Q: What surface does the binder cover? The target is a Pseudomonas methylated-DNA-protein-cysteine methyltransferase-like protein, and the binder is an 84-residue minibinder.

Target: MPTRQPDYSPPLADGDPQARRDALYLALAQVPPGKVVTYGELAAMAGLGRAARWVGRTLGQLPDGTALPWHRVVAAGGRLSMAADSPSGVEQRARLRVEGVLSHNGRVDIRRHGWRPLEHEA

Starting binder: SKELERLEKEVEKLKKIFGNIVKQVDTEEGQARLREALPIFKRKVKSPSLRRYFKELILSRNPELSEEQRKIISEIIDEVLFSQ

This is the structural model for those sequences.
Amino acid sequence: MPTRQPDYSPPLADGDPQARRDALYLALAQVPPGKVVTYGELAAMAGLGRAARWVGRTLGQLPDGTALPWHRVVAAGGRLSMAADSPSGVEQRARLRVEGVLSHNGRVDIRRHGWRPLEHEA
Amino acid sequence: SKELERLEKEVEKLKKIFGNIVKQVDTEEGQARLREALPIFKRKVKSPSLRRYFKELILSRNPELSEEQRKIISEIIDEVLFSQ
Repeated sequence: MPTRQPDYSPPLADGDPQARRDALYLALAQVPPGKVVTYGELAAMAGLGRAARWVGRTLGQLPDGTALPWHRVVAAGGRLSMAADSPSGVEQRARLRVEGVLSHNGRVDIRRHGWRPLEHEA
Repeated sequence: SKELERLEKEVEKLKKIFGNIVKQVDTEEGQARLREALPIFKRKVKSPSLRRYFKELILSRNPELSEEQRKIISEIIDEVLFSQ
């Protein structure tokens, strides 16, 4: 499996920074209330390959009035990467709670709330 | 040609993505999300005929949508893709 090459597969957003952002935003827009995805899963959904760090940075630049559900994006294992006492961390937890997504020890139960749950077939 | 074939594949991919978005239009948040996402489609697809084809695909290929949802979706698509 190729794992370290530049991400050309799928080449939806290849070489164009706006196209990469657009792909991310469309992928994010699909995530329904009460569900979460990880940064890595969102990158894969957007056809960006292994770009979780880029995804996190890009979502941090969204304007405050956005309807895009950035609060539904979590770190691996369901970890809430934004500090609980930061404005964004407080907002994320509050919005997730309204949707019935509670956190415990800074983690969301991704098995319960993960969008497009991991299939157990190998 | 290749460019037309690429645009058709792009519209099919975008139809699948927007199918997941339009199912959420029962709420003001879901409607706002659709309004925020459609400009992305508009930038990718300039052809009025492909935009109309996209609208028809969204409305015809999501049979679970209620008539009220279809009206809301149609109005938002017309507002964003076909006005100005």

A: Its first two helices cover a helical stretch of the target, including D22, Y25, L26, A29 and Q30, and nearby loop residues such as T66, A67, P69 and R72. All structures and binding outcomes here are computed, not measured. Each variant is compared with the parent, the best design so far.

Q: Binder I40, in helix 2, rests against target D22, Y25 and L26. Does I40->V compromise binding?

A: Yes, severely: no reliable binding pose is predicted. Valine is a carbon shorter and may leave this largely hydrophobic contact underfilled.

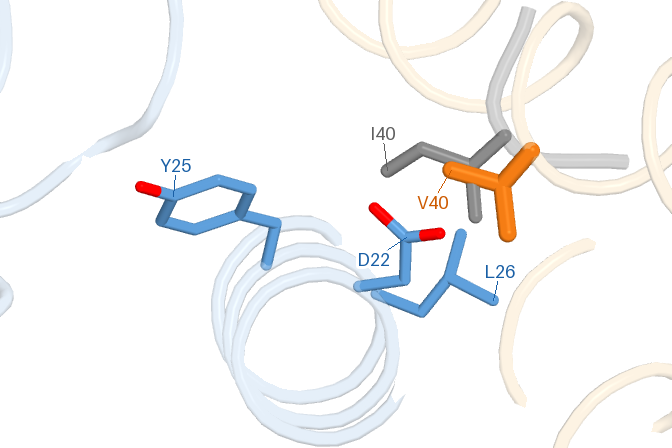
I40->V beside target D22, Y25 and L26, with the old side chain gray, the new one orange and target residues blue. Here and below, any dashes link polar atoms that lie close in one sampled model; some don't hold up in repeat predictions, and the text doesn't count them.

Q: Binder I21, in helix 1, lies against target A29 and Q30. How does I21->Q affect recognition?

A: Predicted recognition suffers badly, with no dependable docking. A polar amide is probably costly to bury against alanine's methyl group.

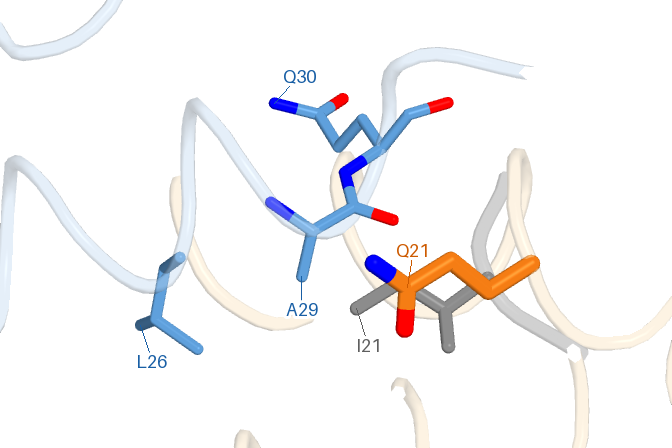
I21->Q on the parent's pose, near target L26, A29 and Q30.

Q: Binder F18, in helix 1, contacts target L26. True or false: F18->R changes binding very little.

A: False; predicted binding deteriorates sharply, and the binder finds no convincing placement. Leucine likely suits a nonpolar ring much better than a charge.

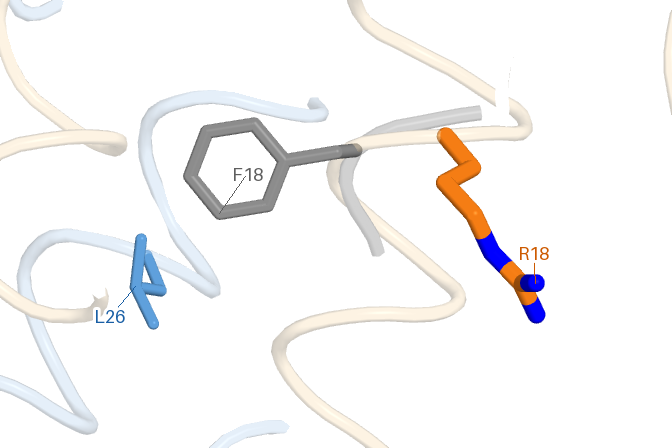
F18->R on the parent's pose, beside target L26.

Q: In the binder, E10 has no steady target contact, Q24 hydrogen-bonds to the backbone of target Q30, and K44 grazes target L12 and L26. Is E10->L + Q24->W + K44->L better or worse?

A: Much worse, with no credible complex predicted. Tryptophan might crowd the interface, but the three mutations cannot be judged separately.

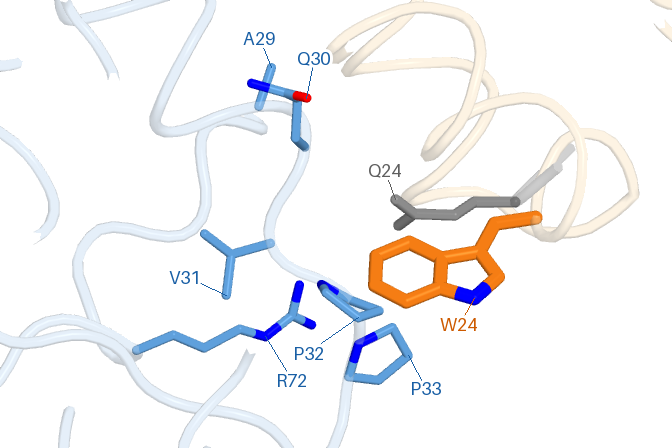
Q24->W on the parent's pose, near target A29 through P33 and R72.

Q: Binder E29, in helix 2, forms a salt bridge with target R72 and sits near the like-charged target E99. Does E29->D compromise binding?

A: No, it's a predicted improvement and becomes the parent. D29 keeps the bridge, stays near E99 and now touches target P33. The pose shifts: binder R33 moves its backbone hydrogen bond from target A67 to A29, binder E36 gains contact with target L68, and binder Q24 loses its bond to target Q30. The shorter acid may allow snugger seating.

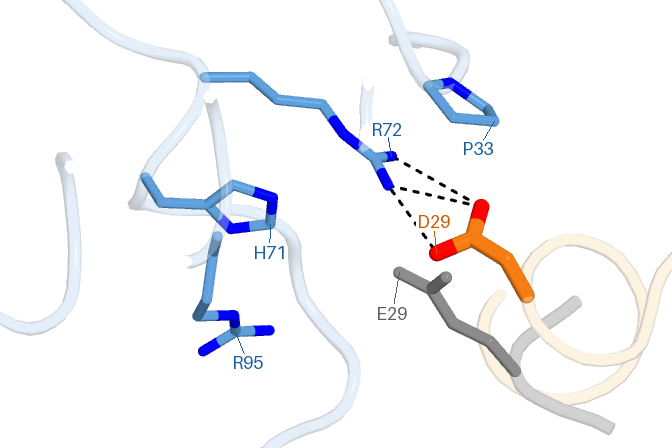
E29->D among target P33, H71, R72 and R95.

Q: Binder A32, in helix 2, only brushes target A67. What does A32->F do to recognition?

A: Recognition suffers greatly in the prediction, which yields no trustworthy pose. There is probably no room for a ring against this target loop.

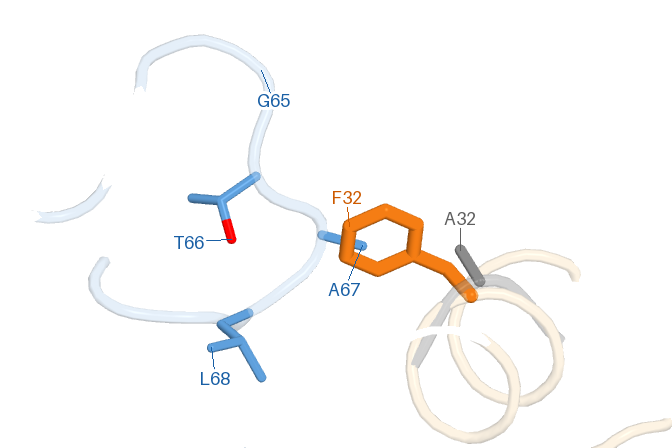
A32->F on the parent's pose, beside target G65, T66, A67 and L68.

Q: Back to binder I21, against target A29 and Q30. True or false: I21->L makes little difference.

A: True, as predicted, so the parent stays. Leucine keeps the contact with A29 but not Q30, and binder N20, Q24 and R33 lose some packing. Given the glutamine result, a hydrophobe of this size seems to matter more than its branching.

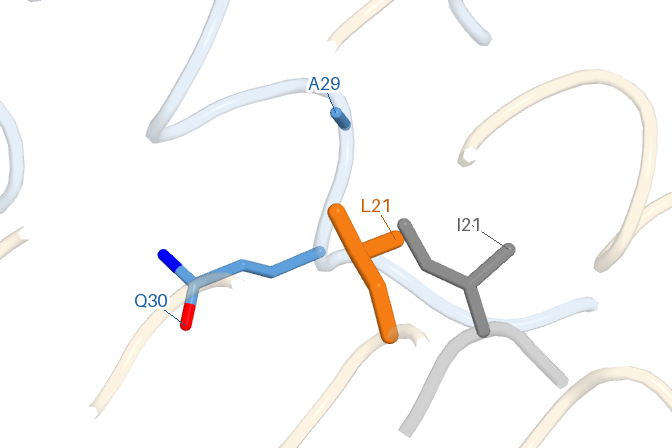
I21->L beside target A29 and Q30.

Q: In binder helix 1, I17 meets target L26 and Q30, I21 meets A29 and Q30, and Q24 now leans on target P32. Is I17->M + I21->T + Q24->I better or worse?

A: Far worse; the prediction gives no settled arrangement. A small, polar threonine at 21 is a plausible cause, but the other mutations may contribute.

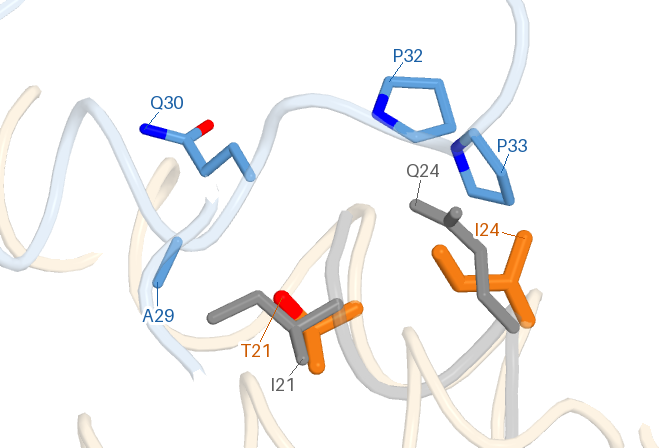
Q24->I and I21->T on the parent's pose, near target A29, Q30, P32 and P33.

Q: Binder L14, in helix 1, makes only glancing contact with target L26. Does L14->E compromise binding?

A: Yes, heavily, with no reliable pose predicted. So slight a contact hardly explains this. Glutamate may disturb the binder's own packing or bring charge too near the hydrophobic patch.

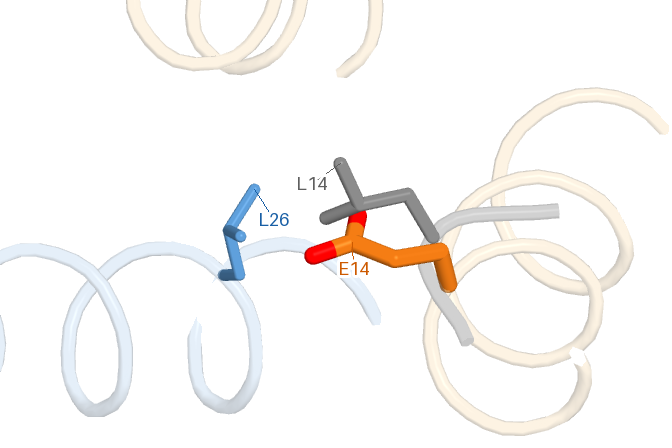
L14->E on the parent's pose, near target L26.

Q: Help me understand how I40->L, at the binder's contact with target D22, Y25 and L26, affects recognition.

A: Predicted recognition suffers, though the binder still docks. Leucine touches the same residues, while binder D29 loses target P33 and binder E36 gains packing against target T66. The volume is unchanged, so different branching may alter how helix 2 sits.

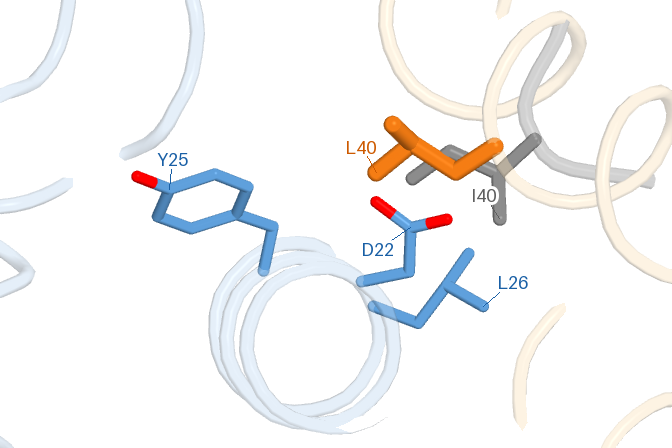
I40->L beside target D22, Y25 and L26.

Q: Binder E36, in helix 2, hydrogen-bonds to target T66 and the A67 backbone, and lies against A67 and L68. True or false: E36->R changes binding very little.

A: False; predicted binding deteriorates greatly, leaving no convincing complex. Arginine is longer and donates hydrogen bonds where glutamate accepts them, which likely mismatches this loop.

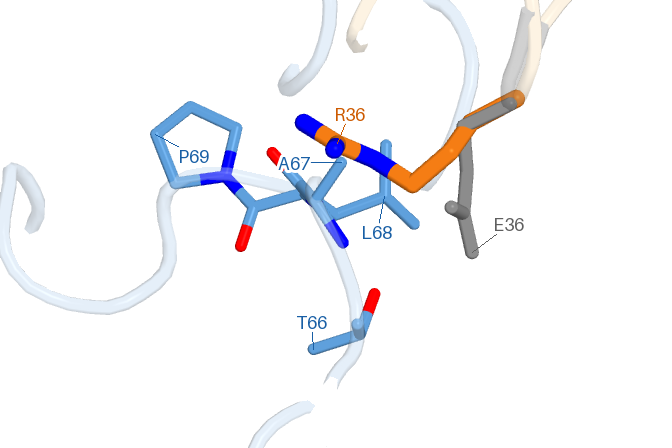
E36->R on the parent's pose, beside target T66, A67, L68 and P69.

Q: Tell me whether F18->E, replacing the binder's ring against target L26, leaves binding better or worse.

A: Much worse, with no dependable docking predicted. Both charges fare badly here, suggesting that the problem is the loss of nonpolar cover for L26.

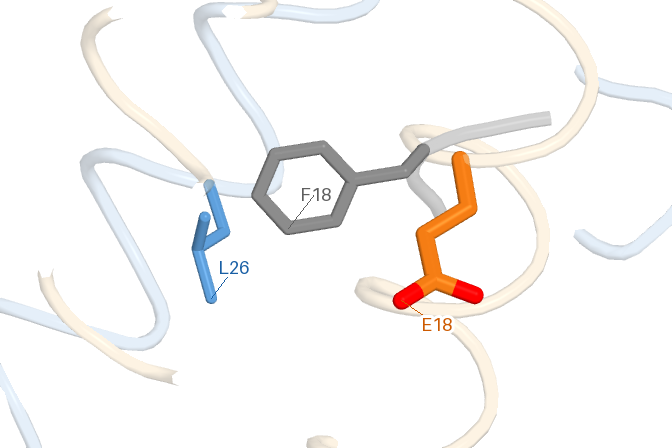
F18->E on the parent's pose, beside target L26.

Q: Binder K44, in helix 2, now skims target D22. Does K44->R compromise binding?

A: No, it matches the parent in the prediction and is not carried forward. Arginine just reaches target Y8, A19 and D22, the pose shifts, and binder I21 loses contact with target Q30. This edge position seems to accept either positive side chain.

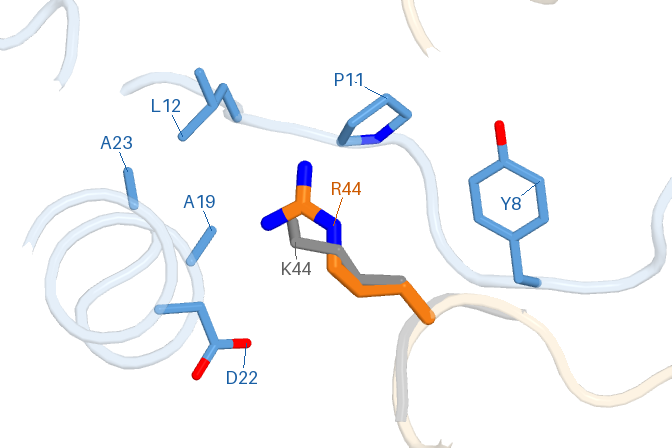
K44->R, with the old binder laid onto the new pose, near target Y8, P11, L12, A19, D22 and A23.

Q: How does recognition respond to I40->M, replacing the binder's isoleucine against target D22, Y25 and L26?

A: It suffers severely, and no credible pose is predicted. Methionine is hydrophobic but unbranched and flexible. With valine and leucine also falling short, this site appears to select isoleucine's particular shape.

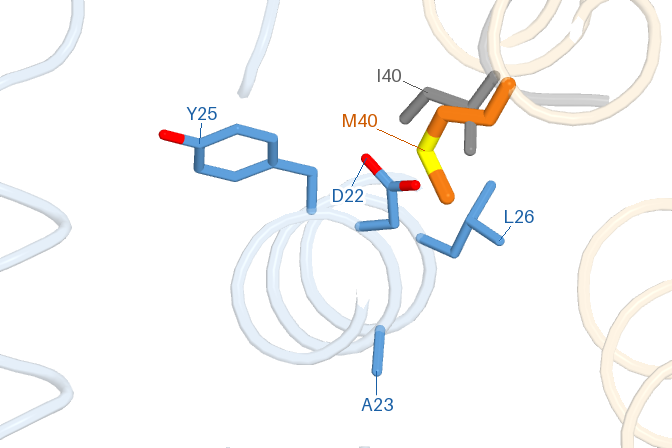
I40->M on the parent's pose, near target D22, A23, Y25 and L26.

Q: Binder R33, in helix 2, hydrogen-bonds to the backbone of target A29 and rests on A29 and P69, near the like-charged target R72. True or false: R33->K makes little difference.

A: False; predicted binding deteriorates sharply, with no clear placement. Lysine keeps the charge, so arginine's reach and flat, hydrogen-bonding guanidinium group are probably what count.

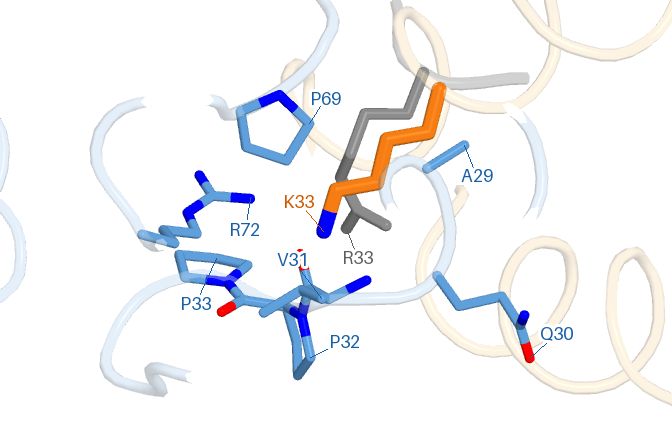
R33->K on the parent's pose, near target A29 through P33, P69 and R72.

Q: Binder Q24 leans on target P32. Does Q24->D leave binding better or worse?

A: Better, by prediction, and it joins D29 in the parent. Aspartate only grazes target P32 and P33, so the contacts don't explain the gain. A shorter side chain may simply fit more easily beside these prolines.

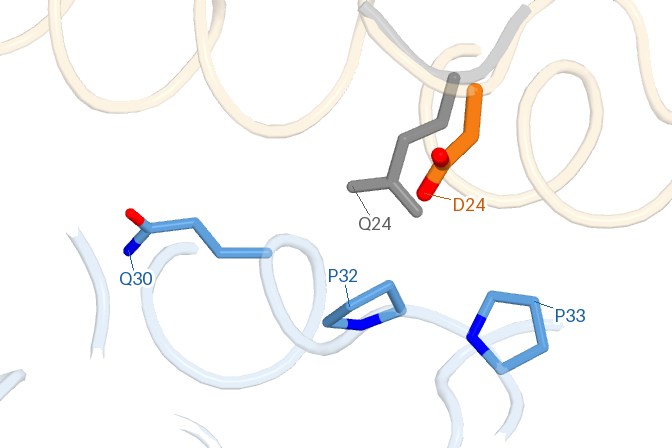
Q24->D near target Q30, P32 and P33.

Q: Binder K15 in helix 1, S47 in a loop and I58 in helix 3 have no steady target contacts. Does K15->L + S47->E + I58->V compromise binding?

A: No, it's a predicted improvement, and all three are kept. The new residues make no steady target contacts either. They may act through the binder's own fold, but none can be credited individually.

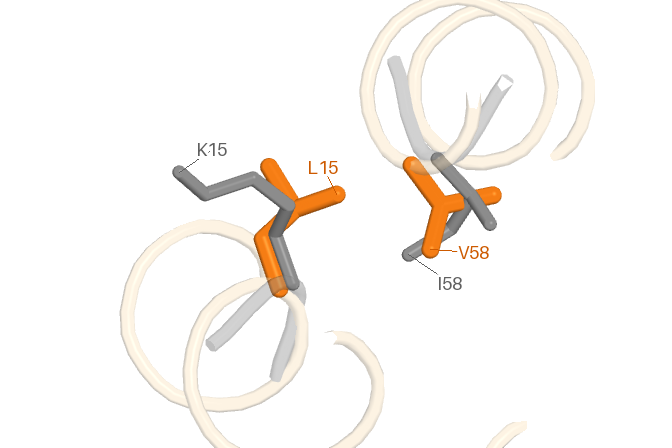
K15->L and I58->V, with no target residue close enough to be drawn.

Q: Which design is best overall?

A: The one carrying K15->L + Q24->D + E29->D + S47->E + I58->V. It is predicted to bind far better than the start, with a confidently modelled interface.

Final binder: SKELERLEKEVEKLLKIFGNIVKDVDTEDGQARLREALPIFKRKVKEPSLRRYFKELVLSRNPELSEEQRKIISEIIDEVLFSQ

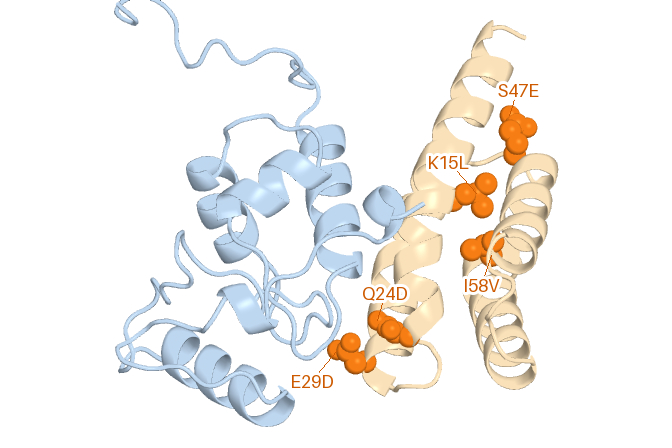
The whole final complex, with the target pale blue, the binder pale orange and side chains that differ from the start as orange spheres.

Q: What does this target want from a binder?

A: The predictions favor hydrophobic cover over target Y25, L26 and A29: phenylalanine at binder position 18, isoleucine or leucine at 21, and specifically isoleucine at 40. Around that core, they favor binder D29 paired with target R72, R33 reaching the target A29 backbone, E36 against the target loop at A67, and aspartate at 24. Binder I17 and N20 also contact target Q30, and binder R43 pairs with target D22, though none was varied alone. Lysine and arginine do about equally well at 44.

In the binder, the predictions argue against charge at 18, an acid at 14, a polar side chain at 21, bulk at 32 and charge reversal at 36. Even conservative swaps at 33 and 40 are expected to weaken binding.